Side-chain substitutions in a minibinder against AGD12

A lone tryptophan, set in a strand beside a short helix, marks the site studied here on the ADP-ribosylation factor GTPase-activating protein AGD12 (isoform X2) from Vigna. The binder was a 64-residue chain of two helices. Every structure and binding outcome below came from computational prediction, and none was measured.

Target sequence: MDNFRSISGSREEGKEGFIGNLKVKVIKGTDLAIRDMMTSDPYVIFTLGQQTVQTTVIKSNLNPVWNEELMLSVTRPFGLLNLKVFDYDLFSSDDIMGEADIDLHPLITSAMAYGDPSMFDDMQIGIWMKSQDNALIDDSEVKIVGGKVKQEILIKLQNVESGELELALEWMPLES

Starting binder sequence: QREEEEEELKKEWEELPEKLQKLLKEYQKSSKEERKKLEEELDKIVEQIREVLKKLKKERERRQ

A model of the two together, with the target as the first chain:
Amino acid sequence: MDNFRSISGSREEGKEGFIGNLKVKVIKGTDLAIRDMMTSDPYVIFTLGQQTVQTTVIKSNLNPVWNEELMLSVTRPFGLLNLKVFDYDLFSSDDIMGEADIDLHPLITSAMAYGDPSMFDDMQIGIWMKSQDNALIDDSEVKIVGGKVKQEILIKLQNVESGELELALEWMPLES
Amino acid sequence: QREEEEEELKKEWEELPEKLQKLLKEYQKSSKEERKKLEEELDKIVEQIREVLKKLKKERERRQ
Repeated sequence: MDNFRSISGSREEGKEGFIGNLKVKVIKGTDLAIRDMMTSDPYVIFTLGQQTVQTTVIKSNLNPVWNEELMLSVTRPFGLLNLKVFDYDLFSSDDIMGEADIDLHPLITSAMAYGDPSMFDDMQIGIWMKSQDNALIDDSEVKIVGGKVKQEILIKLQNVESGELELALEWMPLES
Repeated sequence: QREEEEEELKKEWEELPEKLQKLLKEYQKSSKEERKKLEEELDKIVEQIREVLKKLKKERERRQ
């Protein structure tokens, strides 16, 4: 593990162990749970370690289209990217509309093996496989596309009666 | 010879990514007991890929 330490520990302007940035594009939700009368005002919160980012609220829509890009810094050791969907309510606490964990190992391990993706043609470099233990609807491939490492994710929200979420990740390694 | 070394590097480049994907699939199916060993194997493959890429990049730059 000595090589990983020397690679991961050099950035003084970031936190110790910083290895890159994760861009999360929150594309859309489908058939989200009802939390207020016949609809909901959904937004999505992502948590990675102590970082929290979120989308805007889309009012009165169970099939919201966000197409919003969020940025997170990734440090070693990296855990799961957690997401929670909430129903915004002006006068009371927001109700949860489901959750999911995203395993970042397929994306980040594959990306680190390849280093600079701009040196490669489009190709698949990894996969996060659907299983009984995760929220995936289908297998999620990690690809180099246009010189960038990307991964499309379609998930079924957990601990909730309904809802799916479509995301796209892009890995952004440390600058040289 | 250099040409033989470069051909060996290209062969490794063709094989190592496939090995990486296979190990990633095994990791995702693994039990907690198996994960430490598989993480070590993943680290080795990542390092091998990075070394092959460094050597191939150096050879390309030398030819320019």

The site comprised the target's helix from H105 to Y114, strand residues D103 and I125 to W128, and nearby loop residues including M129. Each trial altered the working design, the best variant up to that point, and was compared with it. Substitutions always refer to the binder.

1. R50->F replaced an arginine in the second helix that hydrogen-bonded to the backbone of target M112 and lay against A113. The result was a predicted loss, and the starting sequence remained the working design. The variant could not be placed reliably on the target, so its contacts were unknown. A rigid ring may have fitted poorly where a flexible chain had been.

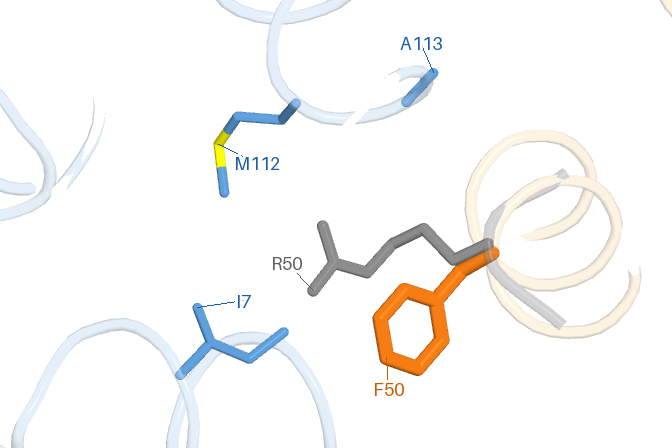
R50->F near target M112 and A113, with the variant laid onto the earlier pose, the old side chain in gray, the new in orange and target residues in blue. In every panel, a dashed line is a polar contact in that particular model; the description keeps to bonds found in a majority of the models.

2. W13->R removed a first-helix tryptophan that rested against target Y114 and F120. This was predicted to strengthen binding and was adopted. The arginine only grazed those residues, but the binder's Q21 and Y27 gained hydrogen bonds to target S110 and D103, and its L24 reached H105. Losing the bulky ring may have let the helix settle better along the site.

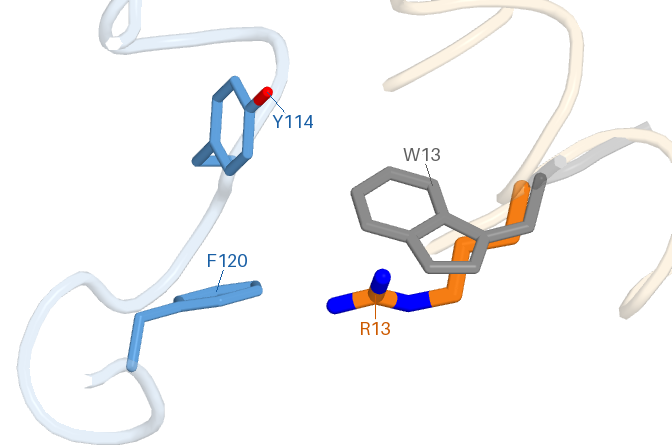
W13->R beside target Y114 and F120, with the old binder laid onto the new pose.

3. P17->L changed a first-helix proline that touched target A113. Affinity was expected to rise, and the leucine joined the working design. It covered both A113 and Y114, while the binder's V46 met target T109 and its Q21 lost the bond to S110. Leucine probably offered more nonpolar surface and suited a helix better than proline.

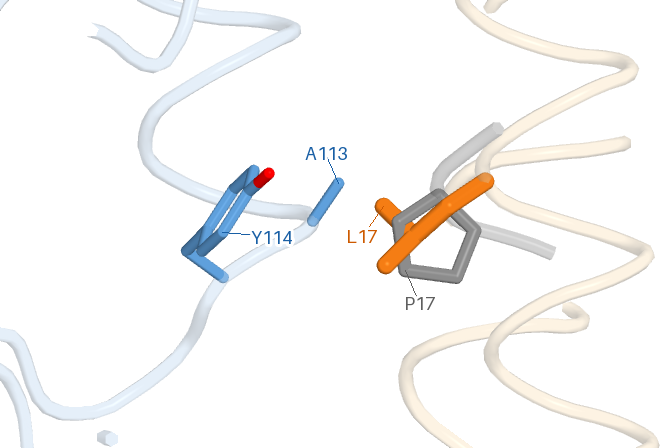
P17->L beside target A113 and Y114.

4. L20->I, L24->Y and R50->E were made together. The leucines had contacted target T109 and P106, respectively, and the arginine had bonded to the backbone of M112. A large predicted loss followed, and the set was discarded. With no dependable model of the complex, the loss could not be traced to any one substitution.

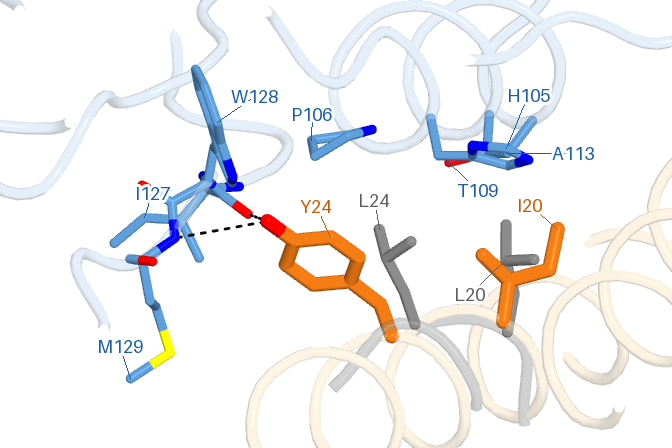
L20->I and L24->Y near target H105, P106, T109 and A113.

5. L53->T shortened a second-helix leucine that only brushed target residues M112 to G115. Predicted binding was essentially unchanged, so the leucine stayed. Threonine made no lasting contact, which suggested that the leucine had contributed little.

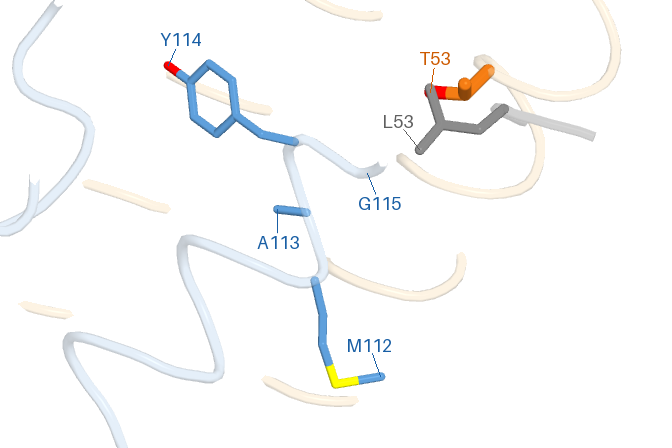
L53->T near target M112, A113, Y114 and G115.

6. L17->G stripped away the side chain covering target A113 and Y114. It was expected to reduce affinity sharply and was rejected. Glycine scarcely reached A113, and the binder's V46, I49 and R50 lost interactions with the target helix. An unfilled space and a more flexible binder helix were both plausible causes.

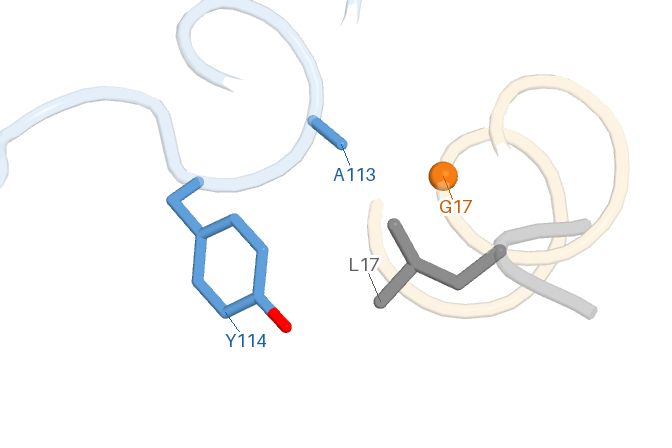
L17->G beside target A113 and Y114.

7. K25->M exchanged a first-helix lysine that made glancing contact with target M129. The prediction showed neither gain nor loss, and lysine was retained. Methionine did settle against M129, but the binder's V46 left target T109, possibly offsetting any benefit.

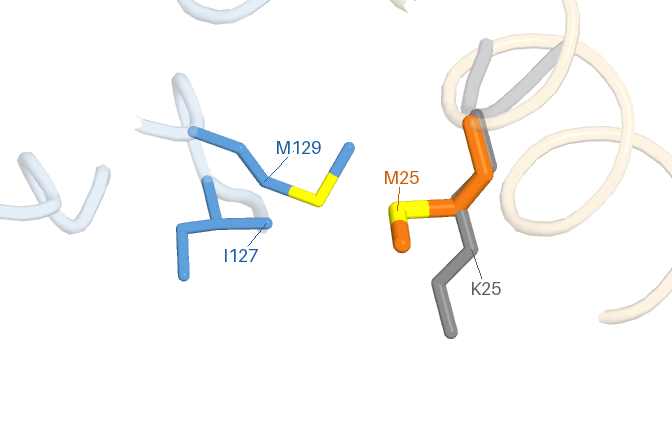
K25->M near target I127 and M129.

8. R50->M replaced the arginine that lay along target M112 and bonded to its backbone. Expected affinity stayed about level, and the working design stood. Methionine kept the nonpolar contact without the hydrogen bond, so that bond appeared dispensable. Unlike the phenylalanine tried earlier, it shared arginine's unbranched, flexible shape.

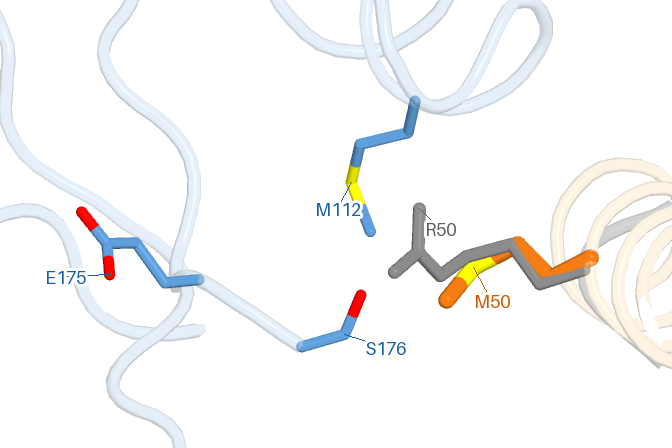
R50->M near target M112, E175 and S176.

9. Y27->E was paired with K37->R. The first-helix tyrosine had rested against target D103 and H105 and hydrogen-bonded to both, whereas the second-helix lysine had no regular partner. The pair was predicted to weaken binding greatly and was dropped. Glutamate held H105 but not D103, which instead formed a salt bridge with the binder's R35. Since R37 also stayed clear of the target, the likelier cause was trading the ring for a negative charge near an aspartate.

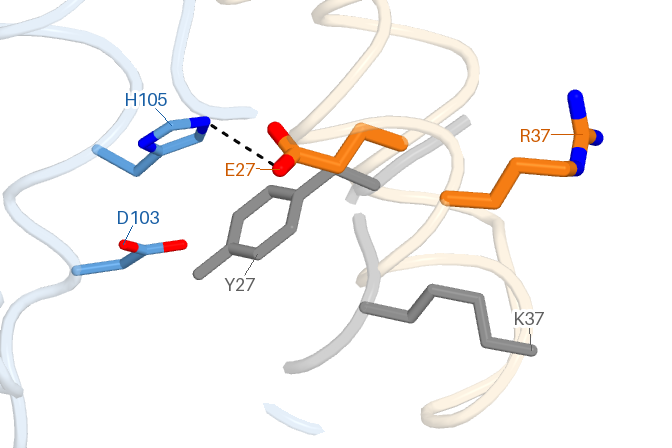
Y27->E and K37->R, with target D103 and H105.

10. R50->L and L53->Y altered the arginine bonded to target M112 and the leucine skimming the end of the target helix. Together they gave a predicted loss, and neither was kept. L50 hardly met M112, Y53 hardly met G115, and the binder's V46 lost target T109. The second helix seemed to have given up contact without finding a replacement.

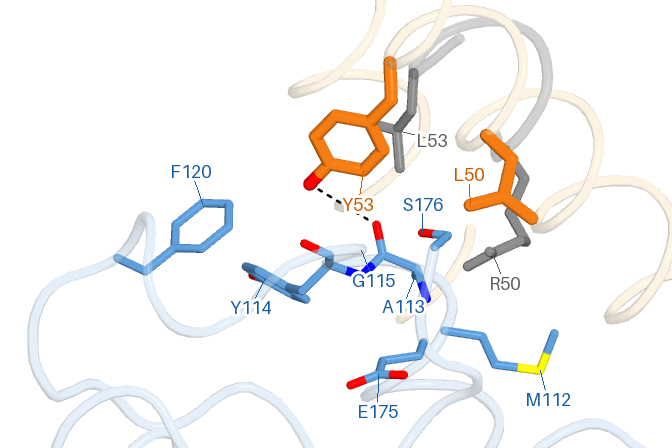
R50->L and L53->Y near target residues M112 to G115.

11. L20->F and L53->R replaced the leucine on target T109 and the leucine loosely facing M112 to G115. This combination was expected to enhance affinity and became the working design. F20 spread across T109, S110 and A113, while R53 touched G115 and bonded to the backbone of M112 and A113. The binder's R50 released M112, and its Q21 gained a bond to target Y114. Arginine suits the exposed carbonyls at the end of a helix, and a ring can cover small side chains, but the two contributions were not separated.

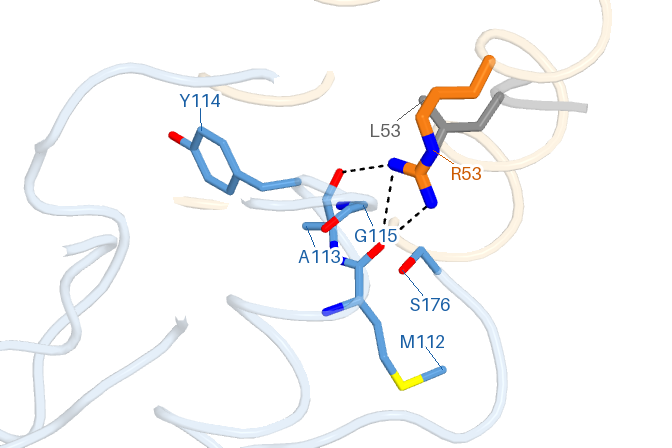
L53->R near target M112, A113, Y114 and G115.

12. Q48->E placed a charge at a second-helix position with no persistent target contact. No appreciable change in binding was predicted, and glutamine remained. The glutamate likewise found no partner, as would be expected away from the interface.

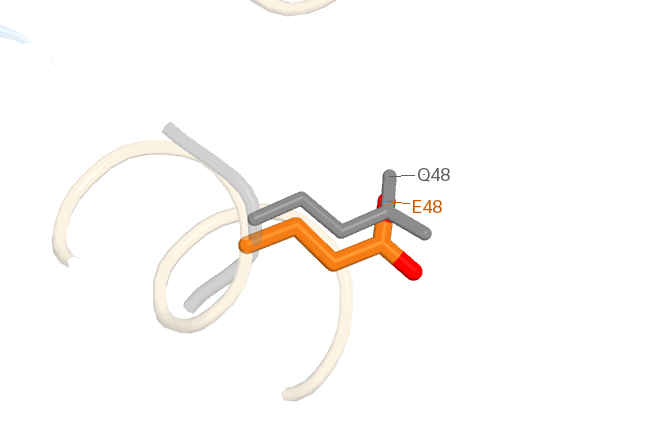
Q48->E, with no target residue near enough to be drawn.

13. E18->D, K25->I and I49->T were combined. Of the old residues, only I49, in the second helix, was then in steady contact, against target A113. The outcome was a predicted gain, and all three were carried forward. T49 kept that contact and added a hydrogen bond to the A113 backbone, the binder's I25 and K29 met target M129, and D18 remained unengaged. Either the new hydroxyl or the cover over M129 could have helped, although covering M129 with methionine had been neutral in trial 7.

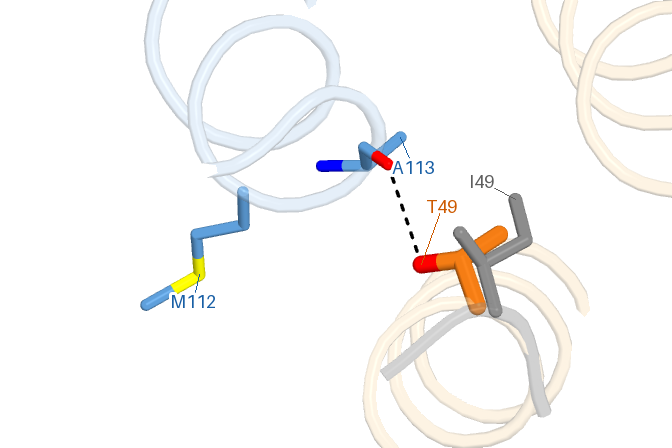
I49->T beside target M112 and A113.

14. I25->V, Q28->W and R53->A changed three contacting residues. I25 had touched target M129, Q28 had lain against W128 and M129 while bonding to the I127 and M129 backbone, and R53 had bonded to the end of the target helix. A steep fall in affinity was predicted, and the variant was set aside. Valine made only faint contact and alanine none that lasted. The binder's W28 reached P106 but lost the bond to M129, and its Y27 left D103. Losses at both ends of the site probably added together.

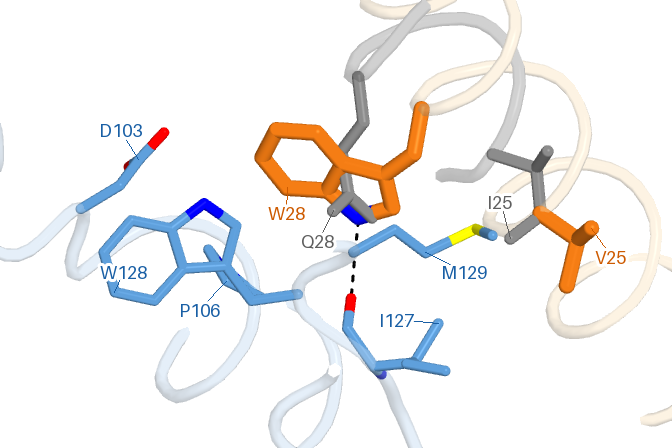
Q28->W and I25->V near target P106, I127, W128 and M129.

15. L24->F, K29->R and R53->Q replaced residues that met target P106, M129 and the M112 and A113 backbone, respectively. Binding was predicted to weaken, so the working design was kept. F24 extended to H105, R29 stayed on M129, and Q53 bonded to the backbone of A113 and Y114. The binder's Y27, however, lost its bonds to D103 and H105. The new ring may have crowded it, though the other substitutions could have contributed.

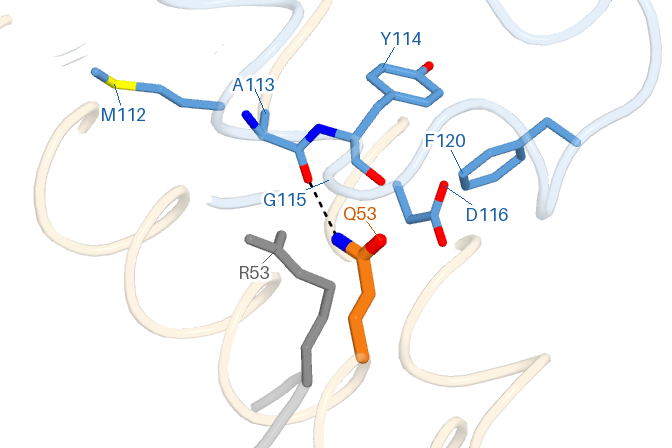
R53->Q near target M112, A113, Y114 and G115.

16. Y27->H put a smaller ring in place of the tyrosine bonded to target D103 and H105. This was expected to reduce affinity and was not retained. Histidine only grazed H105, and the salt bridge from the binder's D43 to target R76 also disappeared. Tyrosine's length and hydroxyl were apparently needed to engage both partners.

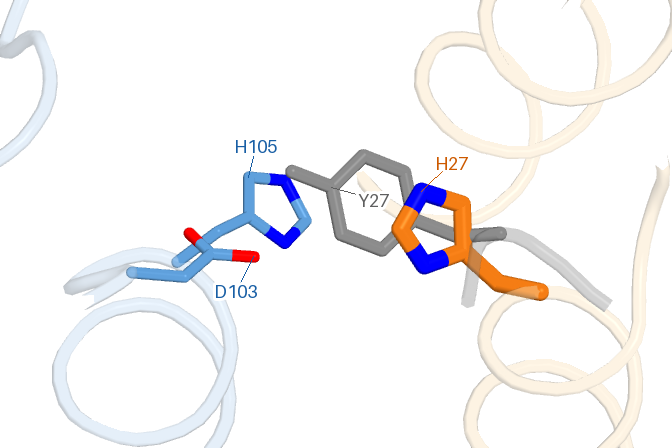
Y27->H beside target D103 and H105.

17. L24->Y and I25->D altered the residues lying on target P106 and M129. The pair brought a predicted loss and went no further. Y24 bonded to H105 and touched P106 and T109, but the binder's Y27 again lost its bonds to D103 and H105. Aspartate, a poor match for methionine, made little contact with M129. Competition for H105 and the misplaced charge were both possible explanations.

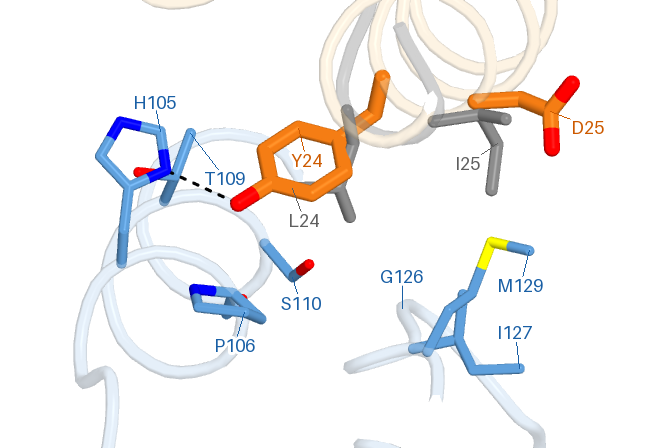
L24->Y and I25->D near target H105, P106, T109 and M129.

18. R13->L replaced an arginine that by then had no stable target contact. Predicted affinity was much the same, and arginine was left in place. Leucine made no lasting contact either, suggesting that the gain in trial 2 had owed more to removing tryptophan than to adding arginine.

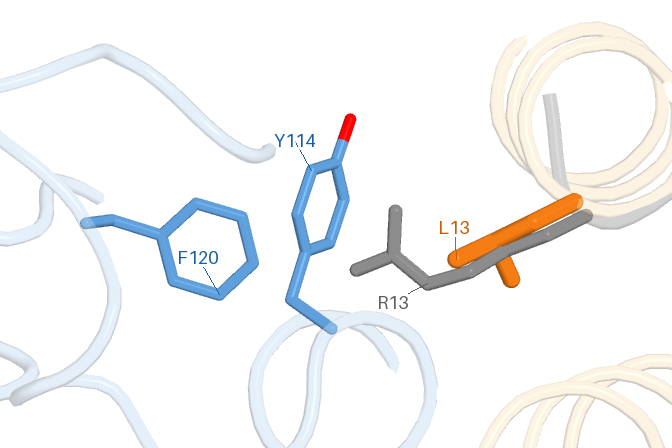
R13->L near target Y114 and F120.

19. Q28->W, now alone, replaced the glutamine bonded to the backbone of target I127 and M129. It was predicted to weaken binding and was rejected, although the loss was smaller than in trial 14. Tryptophan touched P106 and I127 to M129 but bonded only to I127, while the binder's L24 left P106 and its Y27 left D103. An amide can both donate and accept hydrogen bonds along a strand edge, whereas the indole could only donate and probably displaced its neighbors.

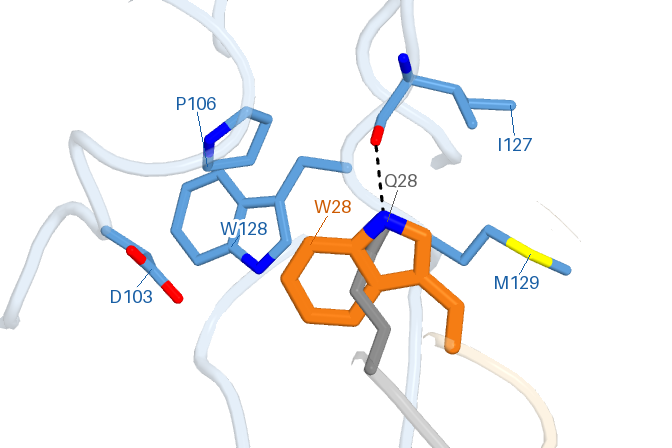
Q28->W near target D103, P106, I127, W128 and M129.

The best design overall was that of trial 13, carrying W13->R, P17->L, E18->D, L20->F, K25->I, I49->T and L53->R. Its complex was modelled with confidence and represented a large predicted gain over the start.

Final binder sequence: QREEEEEELKKEREELLDKFQKLLIEYQKSSKEERKKLEEELDKIVEQTREVRKKLKKERERRQ

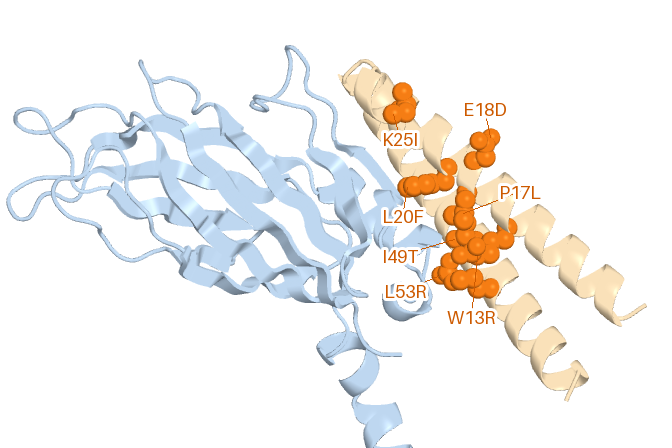
The final complex, with the target in pale blue, the binder in pale orange and side chains that differ from the start as orange spheres.

For this target, the predictions favored nonpolar cover over the helix from T109 to Y114, supplied by the binder's L17, F20 and V46, with hydrogen bonds around it. They favored a tyrosine at binder position 27 to span target D103 and H105, and a glutamine at 28 to pair with the I127 and M129 backbone. The best design also had donors at 49 and 53 for the backbone of target M112 and A113, a leucine at 24 on P106 and an isoleucine at 25 on M129, although F20, I25, T49 and R53 were only ever introduced alongside other substitutions.

The predictions disfavored tryptophan at binder positions 13 and 28, glycine or proline at 17, histidine at 27 and phenylalanine at 50. Variants with an acid at 25 or 27, or a ring at 24, also fared poorly, though none isolated that change. Larger side chains at 24 and 28 touched more of the target, yet wherever their complexes could be modelled reliably, the binder's Y27 had lost its hold on target D103.